How can a helical protein grip a surface made largely of loops? The site considered here, on a bacterial peptidase M15A C-terminal domain-containing protein, mixes nonpolar side chains with acidic ones and with backbone groups. A binder must cover the nonpolar patches without leaving polar atoms buried and unpaired. All structures and binding effects described here are computed, and none has been measured.

Target sequence: MTKNYFSQSEESCRCCGCGGLVPDFREKLNKAREKAGIPFVLTSAFRCEKYNREVGGSETSSHLAGLAVDIKCTDGWSRFKILSALLEVGFCRIGIGKTFIHVDDDLTKPQGVVWDYYRKQ

Starting binder sequence: NRERDKRIAVRLRDVIVKTIYAALKGDESYRDYAQEAINLAEEIEDKTPNTKKLLKLLKEVRDDKSPSRESLAKLLMAIIKVFYEVNQ

Backbone model:
């Protein structure tokens, strides 16, 4: 019953407009958005295999399954609010970049991890 | 037709994620989800090699008393391939 904060286009592949987020993941993400109280600007969501390859994504990327998003994040105030909300609603896989936060609900991967992209950026 | 297979693939992906989630939590309902996914995969009209592999993996998970994380990851990758094909 949580409000949906994301349009179909926001959830879909940027190159072809296909796909979308898994409903249970979307619901969890909406709960996090509501708790954060600030907009989640998605810089990436579902990626088709072609687009994932073009952006250098892993062949096992959770974006391919509609189980991941990247949220625009360029300052400490937003980072704290976004991270707090993500953890509070139970996300267990979070990646921190200089300009974004990656979150996924891919249960086939190691849980309880927060990583960074700083050395690979 | 193509649009029908696209709608089936969305439902199939969503049911497969439920299968994986239940299996990893030790919830026996993963077998019911796996069977629902099998039925959806059989409704796909275009029986490509990827669709056939997906069906095989689904039956293996349904019949496995304790599916491994590795087998569930293979299942997730298999639906990703089918999903991509039907959306081409």
């Amino acid at each position: 019953m949580t409000k949906n904060y994301f349009s179909q286009s926001e959830e879909s592949c940027r190159c072809c407009g296909c796909g979308g987020l898994v409903p249970d993941f979307r619901e969890k993400l909406n709960k996090a958005r509501e708790k954060a109280g600030i907009p989640f600007v998605l810089t990436s969501a579902f990626r088709c295999e072609k687009y994932n390859r073009e952006v250098g994504g892993s062949e096992t990327s959770s974006h391919l399954a509609g189980l991941a998003v990247d949220i625009k994040c360029t300052d400490g105030w937003s980072r704290f609010k976004i991270l707090s909300a993500l953890l509070e609603v139970g996300f267990c896989r979070i990646g921190i970049g200089k300009t974004f936060i990656h979150v996924d609900d891919d249960l086939t991967k190691p849980q309880g991890v927060v990583w960074d992209y700083y050395r690979k950026q | 037709n193509r649009e029908r297979d696209k709608r089936i693939a969305v439902r199939l992906r969503d049911v497969i994620v439920k299968t994986i989630y239940a299996a990893l939590k030790g919830d026996e309902s993963y077998r019911d989800y796996a069977q629902e996914a099998i039925n959806l995969a059989e409704e796909i009209e275009d029986k490509t090699p990827n669709t056939k592999k997906l069906l095989k993996l689904l039956k293996e998970v349904r019949d496995d008393k304790s599916p491994s994380r590795e087998s569930l990851a293979k299942l997730l990758m298999a639906i990703i391939k089918v999903f991509y094909e039907v959306n081409q």

The binder, an 88-residue miniprotein, meets the site with helices 1 and 4. Each mutant is built on the running best and compared with it, beginning with the starting design. Edits always refer to binder positions.

## Mutant 1: R13Y and L24T

In helix 1, Arg13 hydrogen-bonds to the backbone of target Gly20 and lies against target Val22, while Leu24 touches target Leu107. The calculation strongly disfavors replacing them with tyrosine and threonine, and yields no reliable binding mode. Tyrosine lacks arginine's flexible reach and threonine offers less nonpolar surface than leucine, so either edit could be responsible.

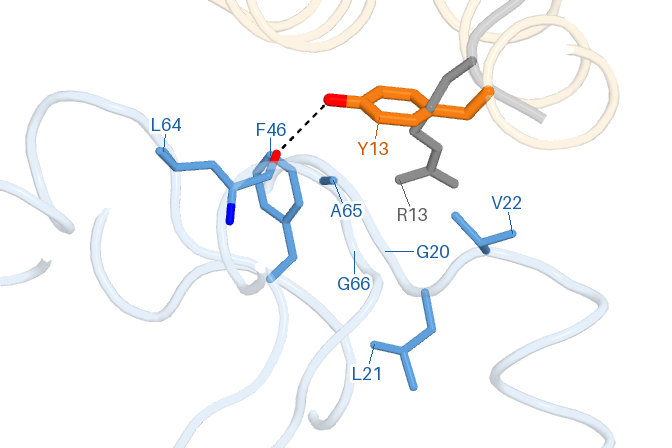
R13Y near target Gly20 and Val22, with the old side chain gray, the new one orange and target residues blue. Dashes in these pictures mark polar contacts in a single prediction; only those that persist from model to model count as bonds in the text.

## Mutant 2: R13T and A73Q

Arg13, the partner of target Gly20, becomes threonine, and Ala73, which faces target Thr108 from helix 4, becomes glutamine. This mutant scores far below the start, and its placement is uncertain. Threonine is probably too short to reach the target backbone, and glutamine may crowd the space that a methyl group filled.

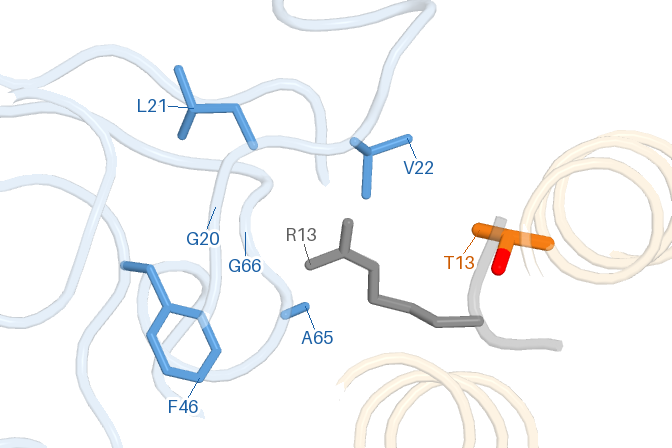
R13T beside target Gly20, Leu21 and Val22.

## Mutant 3: D14I and R69M

Asp14 in helix 1 rests against target Pro23, and Arg69 in helix 4 against target Thr108. Making both nonpolar is predicted to be very harmful. No dependable complex emerges to explain why, but greasier side chains evidently do not guarantee a better fit.

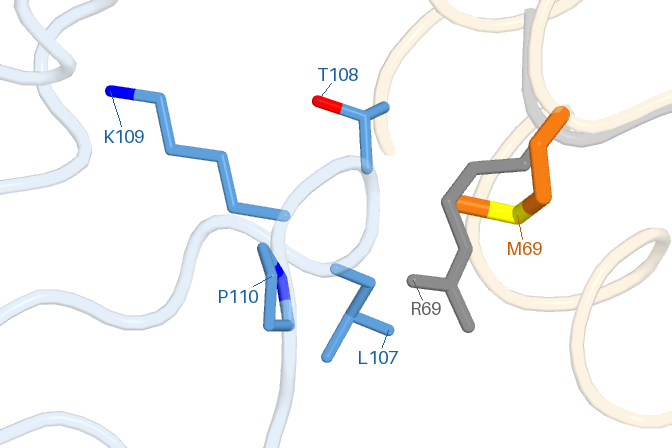
R69M near target Leu107 and Thr108, with the mutant laid onto the earlier design's pose.

## Mutant 4: P49E and Y84H

Binder Pro49, in helix 3, has no lasting contact with the target. Tyr84, in helix 4, lies against target Cys48 and Glu49. The calculation favors the pair of edits, and both are carried into the new running best.

His84 keeps the tyrosine's contacts, adds target Phe46, and hydrogen-bonds to the backbone of target Glu49 and Leu64, although binder Leu76 loses touch with target Ala65. A compact ring with polar nitrogens plausibly suits this mix of nonpolar surface and backbone. The new glutamate stays off the interface, but an indirect contribution cannot be excluded.

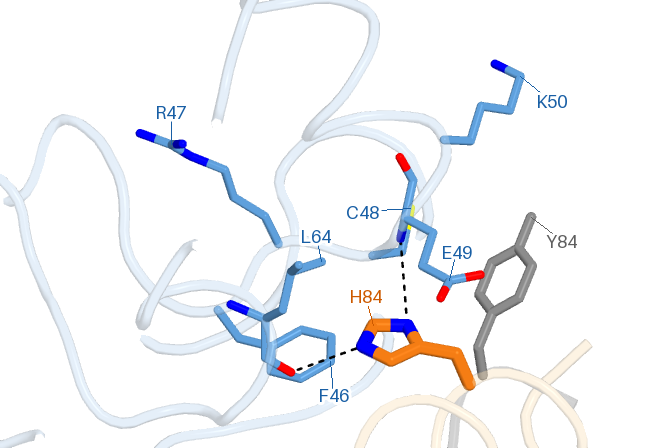
Y84H among target Phe46, Cys48, Glu49 and Leu64.

## Mutant 5: R13K and D14Q

In the running best, Arg13 hydrogen-bonds to the backbone of target Ala65 as well as Gly20, and Asp14 still touches target Pro23. Lysine and glutamine in their places score far lower, with no trustworthy pose. Lysine preserves the charge, but may be unable to bridge backbone carbonyls as arginine's broad guanidinium group can.

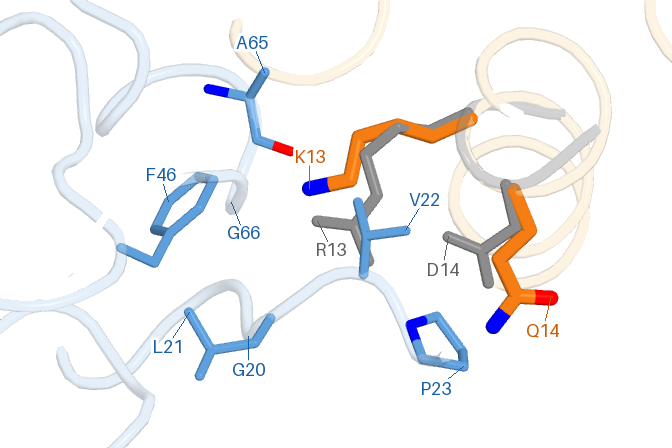
R13K and D14Q near target Gly20, Pro23 and Ala65, with the mutant laid onto the earlier design's pose.

## Mutant 6: D14W and M77T

Tryptophan replaces Asp14 beside target Pro23, and threonine replaces Met77, which reaches from helix 4 to target Thr60. The mutant is disfavored by the calculation. Trp14 keeps the proline contact and adds a hydrogen bond to target Asp24, while Thr77 has no steady partner. The lost contact may outweigh the new bond, or the bulky tryptophan may carry its own cost.

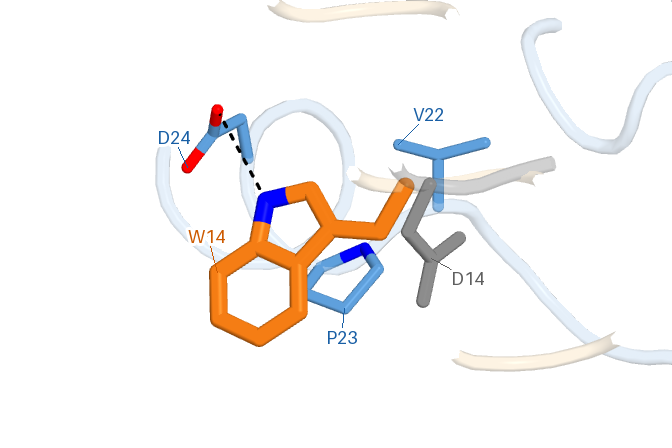
D14W beside target Val22, Pro23 and Asp24.

## Mutant 7: R13S and M77D

Two long side chains are shortened: Arg13, bonded to target Gly20 and Ala65, and Met77, touching target Thr60. The predicted harm is large, and the binder finds no convincing position. Serine probably cannot span the gap to the target backbone, and aspartate brings negative charge toward a site that already has acidic residues.

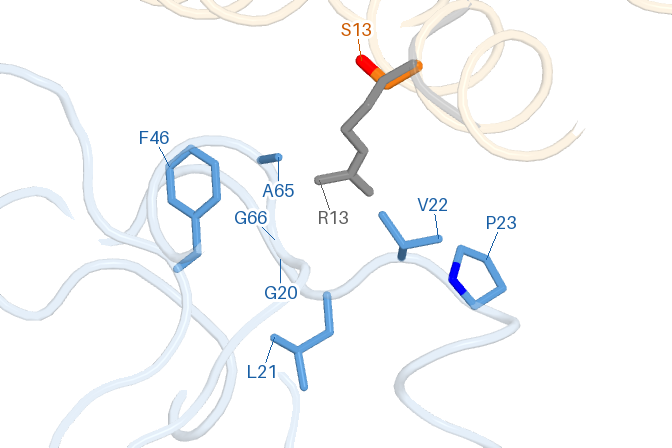
R13S near target Gly20, Val22 and Ala65, with the mutant laid onto the earlier design's pose.

## Mutant 8: D14E and H84F

Asp14, next to target Pro23, grows by one carbon. His84, hydrogen-bonded to target Glu49 and Leu64, becomes phenylalanine. The result scores far below the running best and cannot be placed with confidence. Phenylalanine's ring cannot make those bonds, but the starting tyrosine held a pose without them, so their loss may be only part of the explanation.

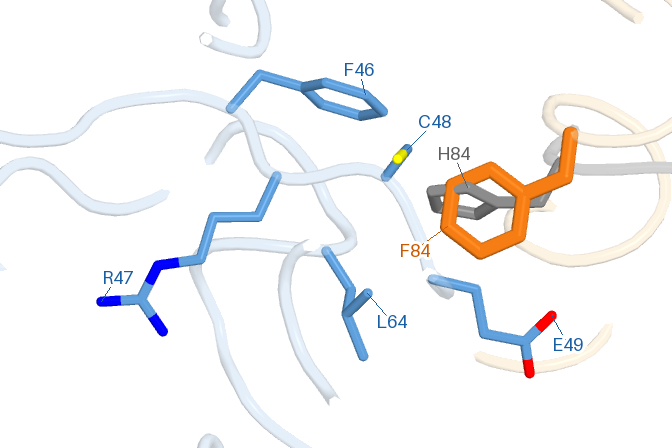
H84F among target Phe46, Cys48, Glu49 and Leu64.

## Mutant 9: R13K and A73N

Lysine again replaces Arg13 at target Gly20 and Ala65, now with asparagine replacing Ala73 at target Thr108. The calculation strongly disfavors the combination, leaving the binding mode unresolved. Both lysine mutants thus fare poorly, which suggests that charge alone is insufficient at position 13, though each carries a second edit.

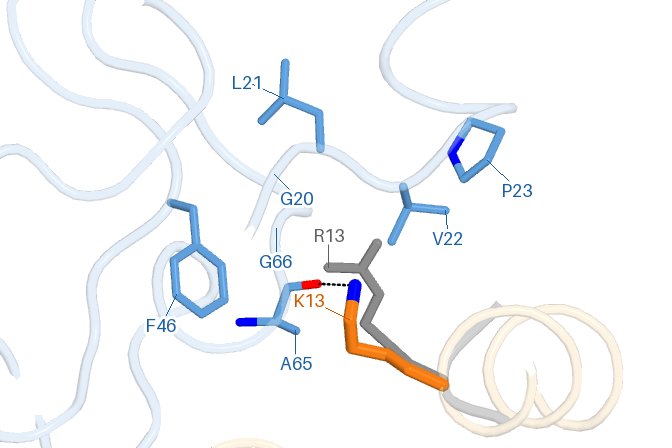
R13K near target Gly20, Val22 and Ala65.

## Mutant 10: R69D and H84N

Arg69 touches target Thr108 and, in the running best, hydrogen-bonds to the backbone of target Leu107. His84 sits among target Phe46, Cys48, Glu49 and Leu64. These edits are predicted to be very harmful, and no clear pose remains. Aspartate's side chain cannot donate a bond to a carbonyl, while asparagine can but lacks histidine's ring surface, so both ends of helix 4 may loosen.

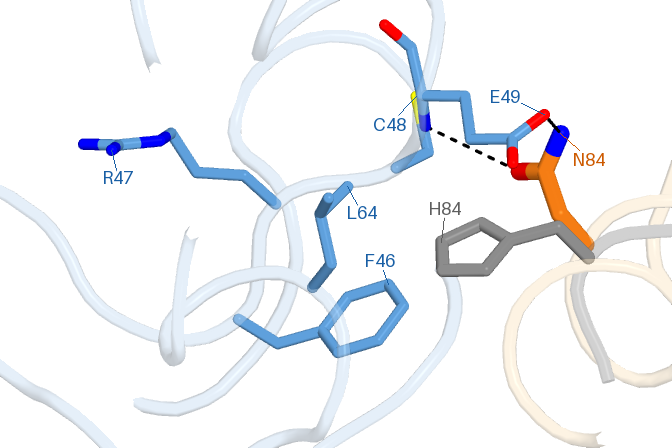
H84N near target Phe46, Cys48, Glu49 and Leu64.

## Mutant 11: R13M and Y21R

Methionine replaces Arg13, the donor to target Gly20 and Ala65. Arginine replaces Tyr21 in helix 1, which touches target Leu107 and hydrogen-bonds to both the side chain and backbone of target Asp105. The mutant scores far lower, without a reliable complex. Methionine has length but no donor group, making it a likely cause; the effect of Arg21 cannot be separated here.

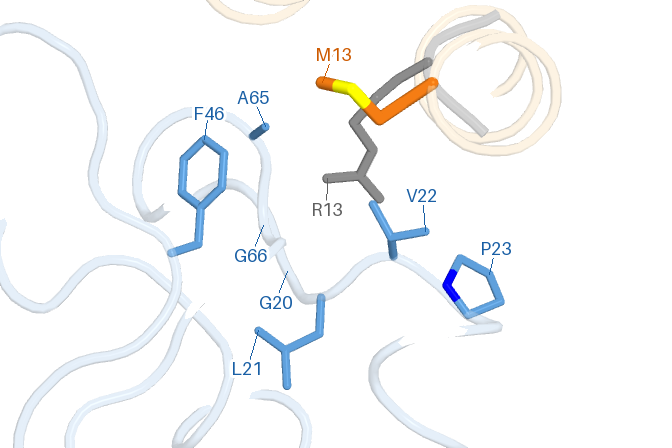
R13M near target Gly20, Val22 and Ala65.

## Mutant 12: L72R and A73P

In helix 4, Leu72 only grazes target Thr108, while Ala73 sits against it. The calculation disfavors arginine and proline here by a wide margin. The new residues contact Thr108 much as the old ones did, and binder Leu76 joins them, but Arg69 loses its hold on target Leu107 and Thr108. Proline lacks the amide hydrogen that a helix uses and may distort this stretch.

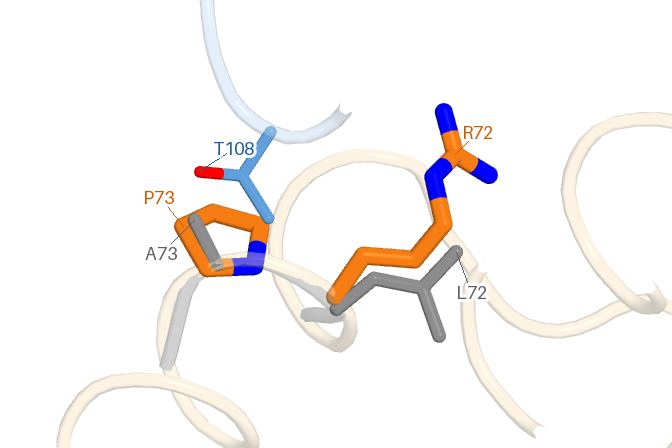
L72R and A73P beside target Thr108.

## Mutant 13: V10F and F83M

Val10 in helix 1 makes no steady target contact, while Phe83 in helix 4 covers target Gly19 and Phe46. The edits are predicted to be helpful, and both enter the running best.

Phe10 now covers Gly19 and Phe46, Met83 brushes target Phe46, Leu64 and Ala65, and binder Asn87 picks up a contact with target Cys18. In effect, the aromatic ring moves from one helix to the other. Glycine leaves room for a flat ring, and flexible methionine may accommodate the newcomer, so the edits may work as a pair.

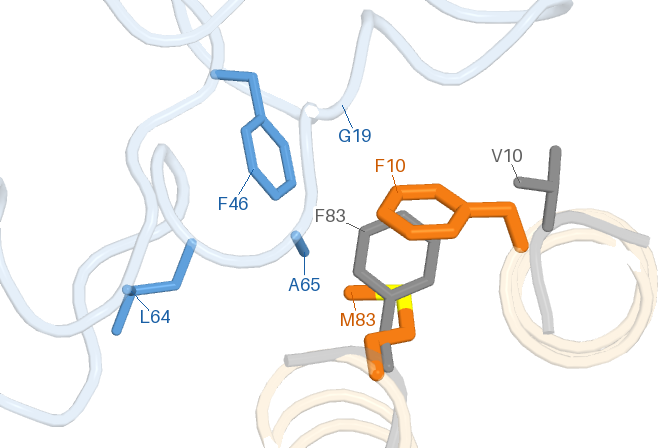
V10F and F83M around target Gly19, Phe46, Leu64 and Ala65.

## Mutant 14: L76G and M83A

Leu76 in helix 4 now contacts target Leu67, and Met83 lightly touches target Phe46, Leu64 and Ala65. Trimming both scores far below the running best and leaves the pose in doubt. The edits remove nonpolar bulk, probably opening gaps, and glycine also tends to destabilize helices.

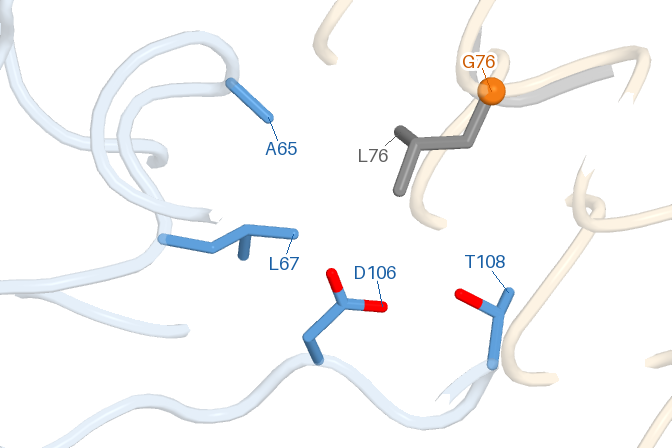
L76G near target Ala65 and Leu67.

## Mutant 15: K18L and A73I

Lys18 in helix 1 forms a salt bridge with target Asp24, and Ala73 faces target Thr108. The calculation strongly disfavors these edits. Leu18 hardly reaches Asp24, while Ile73 keeps the Thr108 contact. Binder Tyr21 loses its bond to the side chain of target Asp105, and Arg69 trades its packing against Thr108 for a backbone hydrogen bond. Beyond the lost charge pair, the branched isoleucine may be nudging the binder out of place.

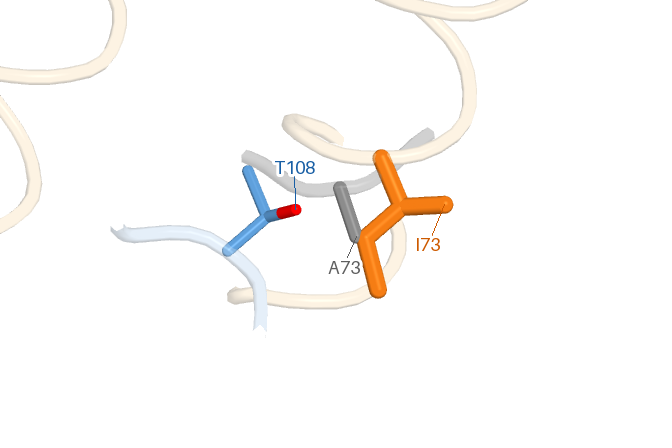
A73I beside target Thr108.

## Mutant 16: R69F and A73E

Arg69 bonds to the backbone of target Leu107, and both it and Ala73 touch target Thr108. Phenylalanine and glutamate are predicted to be harmful. Phe69 only skims Leu107, Glu73 only skims Thr108, and binder Ile20 loses Thr108 too. Removing a donor while enlarging the alanine seems to weaken the fit along this loop.

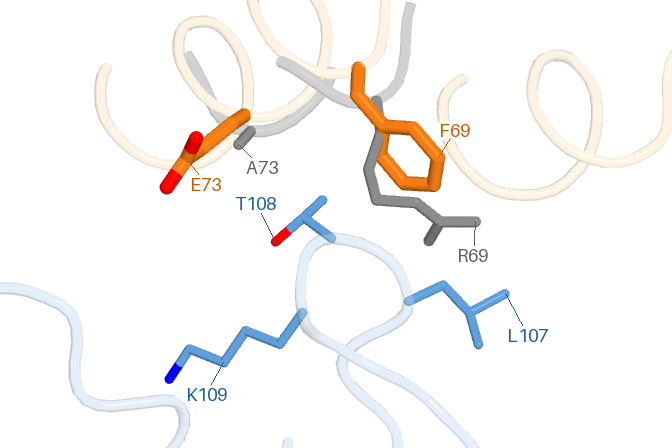
R69F and A73E near target Leu107, Thr108 and Lys109.

## Mutant 17: Y21N and L76Y

Tyr21, bonded to target Asp105 and touching target Leu107, becomes asparagine. Leu76, against target Leu67, becomes tyrosine. The mutant scores far lower. Asn21 retains only the Leu107 contact. Tyr76 reaches target Ala65, Asp106 and Thr108, hydrogen-bonding to Asp106, but binder Ile20, Arg69 and Ala73 all lose Thr108. The larger ring may win its contacts by pushing its neighbors away.

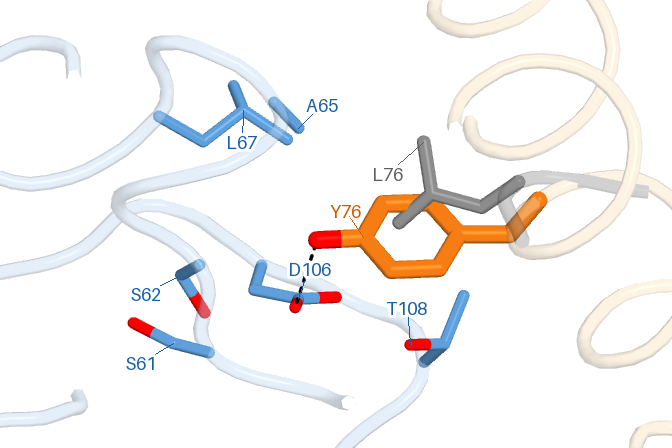
L76Y among target Ala65, Leu67, Asp106 and Thr108.

## Mutant 18: M77V and N87I

Met77 touches target Thr60, and Asn87, at the end of helix 4, touches target Cys18. The edits are predicted to be harmless but bring no clear gain, so the running best stays. Val77 has no steady contact, Ile87 touches both Cys18 and target Phe46, and binder His84 gains packing against target Leu64. The gains and the loss may cancel, or all may matter little.

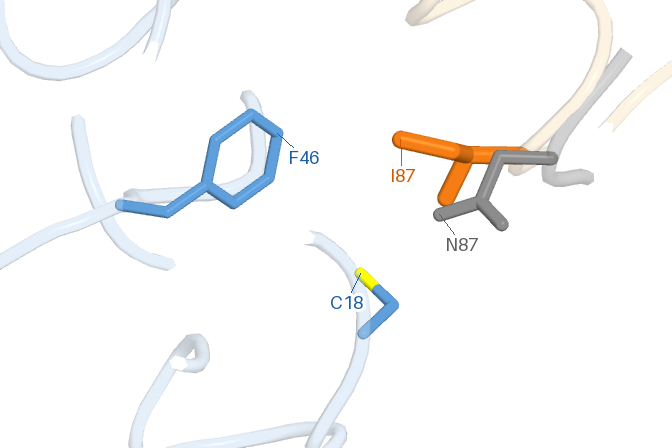
N87I beside target Cys18 and Phe46.

## Mutant 19: Y21R and I80V

Arginine replaces Tyr21 at target Asp105 and Leu107, and valine replaces Ile80, which lies in helix 4 against target Leu64 and Ala65. This mutant is favored by the calculation, and both edits are kept.

Arg21 forms salt bridges with target Asp24 and Asp105 while still touching Leu107, and binder Lys18 gives up its bridge to Asp24. Val80 keeps the isoleucine's partners. A long cation between two acids is a plausible source of the gain, though the valine may contribute. The result also points to R13M as the likelier problem in mutant 11.

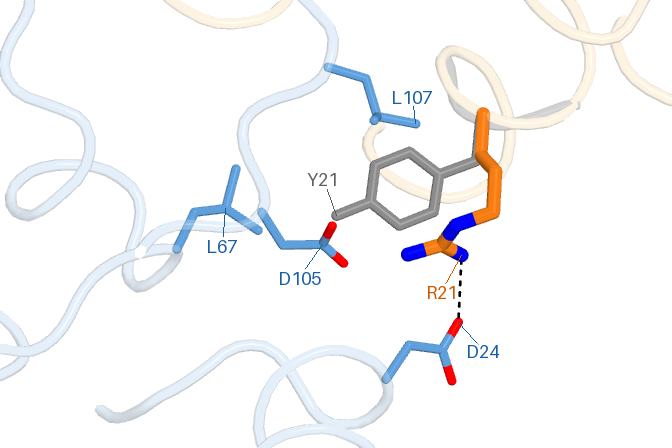
Y21R among target Asp24, Leu67, Asp105 and Leu107.

## What the target wants

The overall best is mutant 19, which carries V10F, Y21R, P49E, I80V, F83M and Y84H. It scores far above the start, and its interface is predicted with confidence.

Final binder sequence: NRERDKRIAFRLRDVIVKTIRAALKGDESYRDYAQEAINLAEEIEDKTENTKKLLKLLKEVRDDKSPSRESLAKLLMAIVKVMHEVNQ

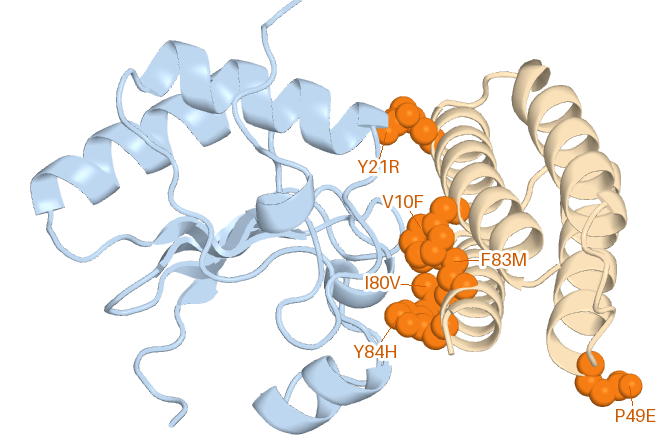
The final complex, with the target pale blue, the binder pale orange and the side chains that differ from the start as orange spheres.

Because every mutant pairs two edits, the preferences of single positions remain inferences. The predictions favor hydrogen-bond donors that reach the target's backbone: Arg13 for target Gly20, Leu21 and Ala65, Arg69 for target Leu107, and His84 for target Leu64. They also favor a long cation at position 21, between target Asp24 and Asp105. Binder Lys81 retains its salt bridge to target Glu49, though no mutant tests it.

Around these polar contacts, the predictions favor nonpolar side chains of fitting size: a ring at position 10 over target Gly19 and Phe46 with methionine at 83, leucine at 76 and valine at 80 along target Leu64, Ala65 and Leu67, and a small alanine at 73 against target Thr108. Binder Val17, Ile20 and Leu24 complete the nonpolar face.

The calculation disfavors every mutant that replaces Arg13, even with lysine, and every one that changes Asp14, Arg69, Ala73, Leu76 or His84. On these predictions, the things to avoid are removing backbone-binding donors, hollowing out helix 4 or putting proline in it, and crowding target Thr108, even when the larger side chain makes new contacts of its own.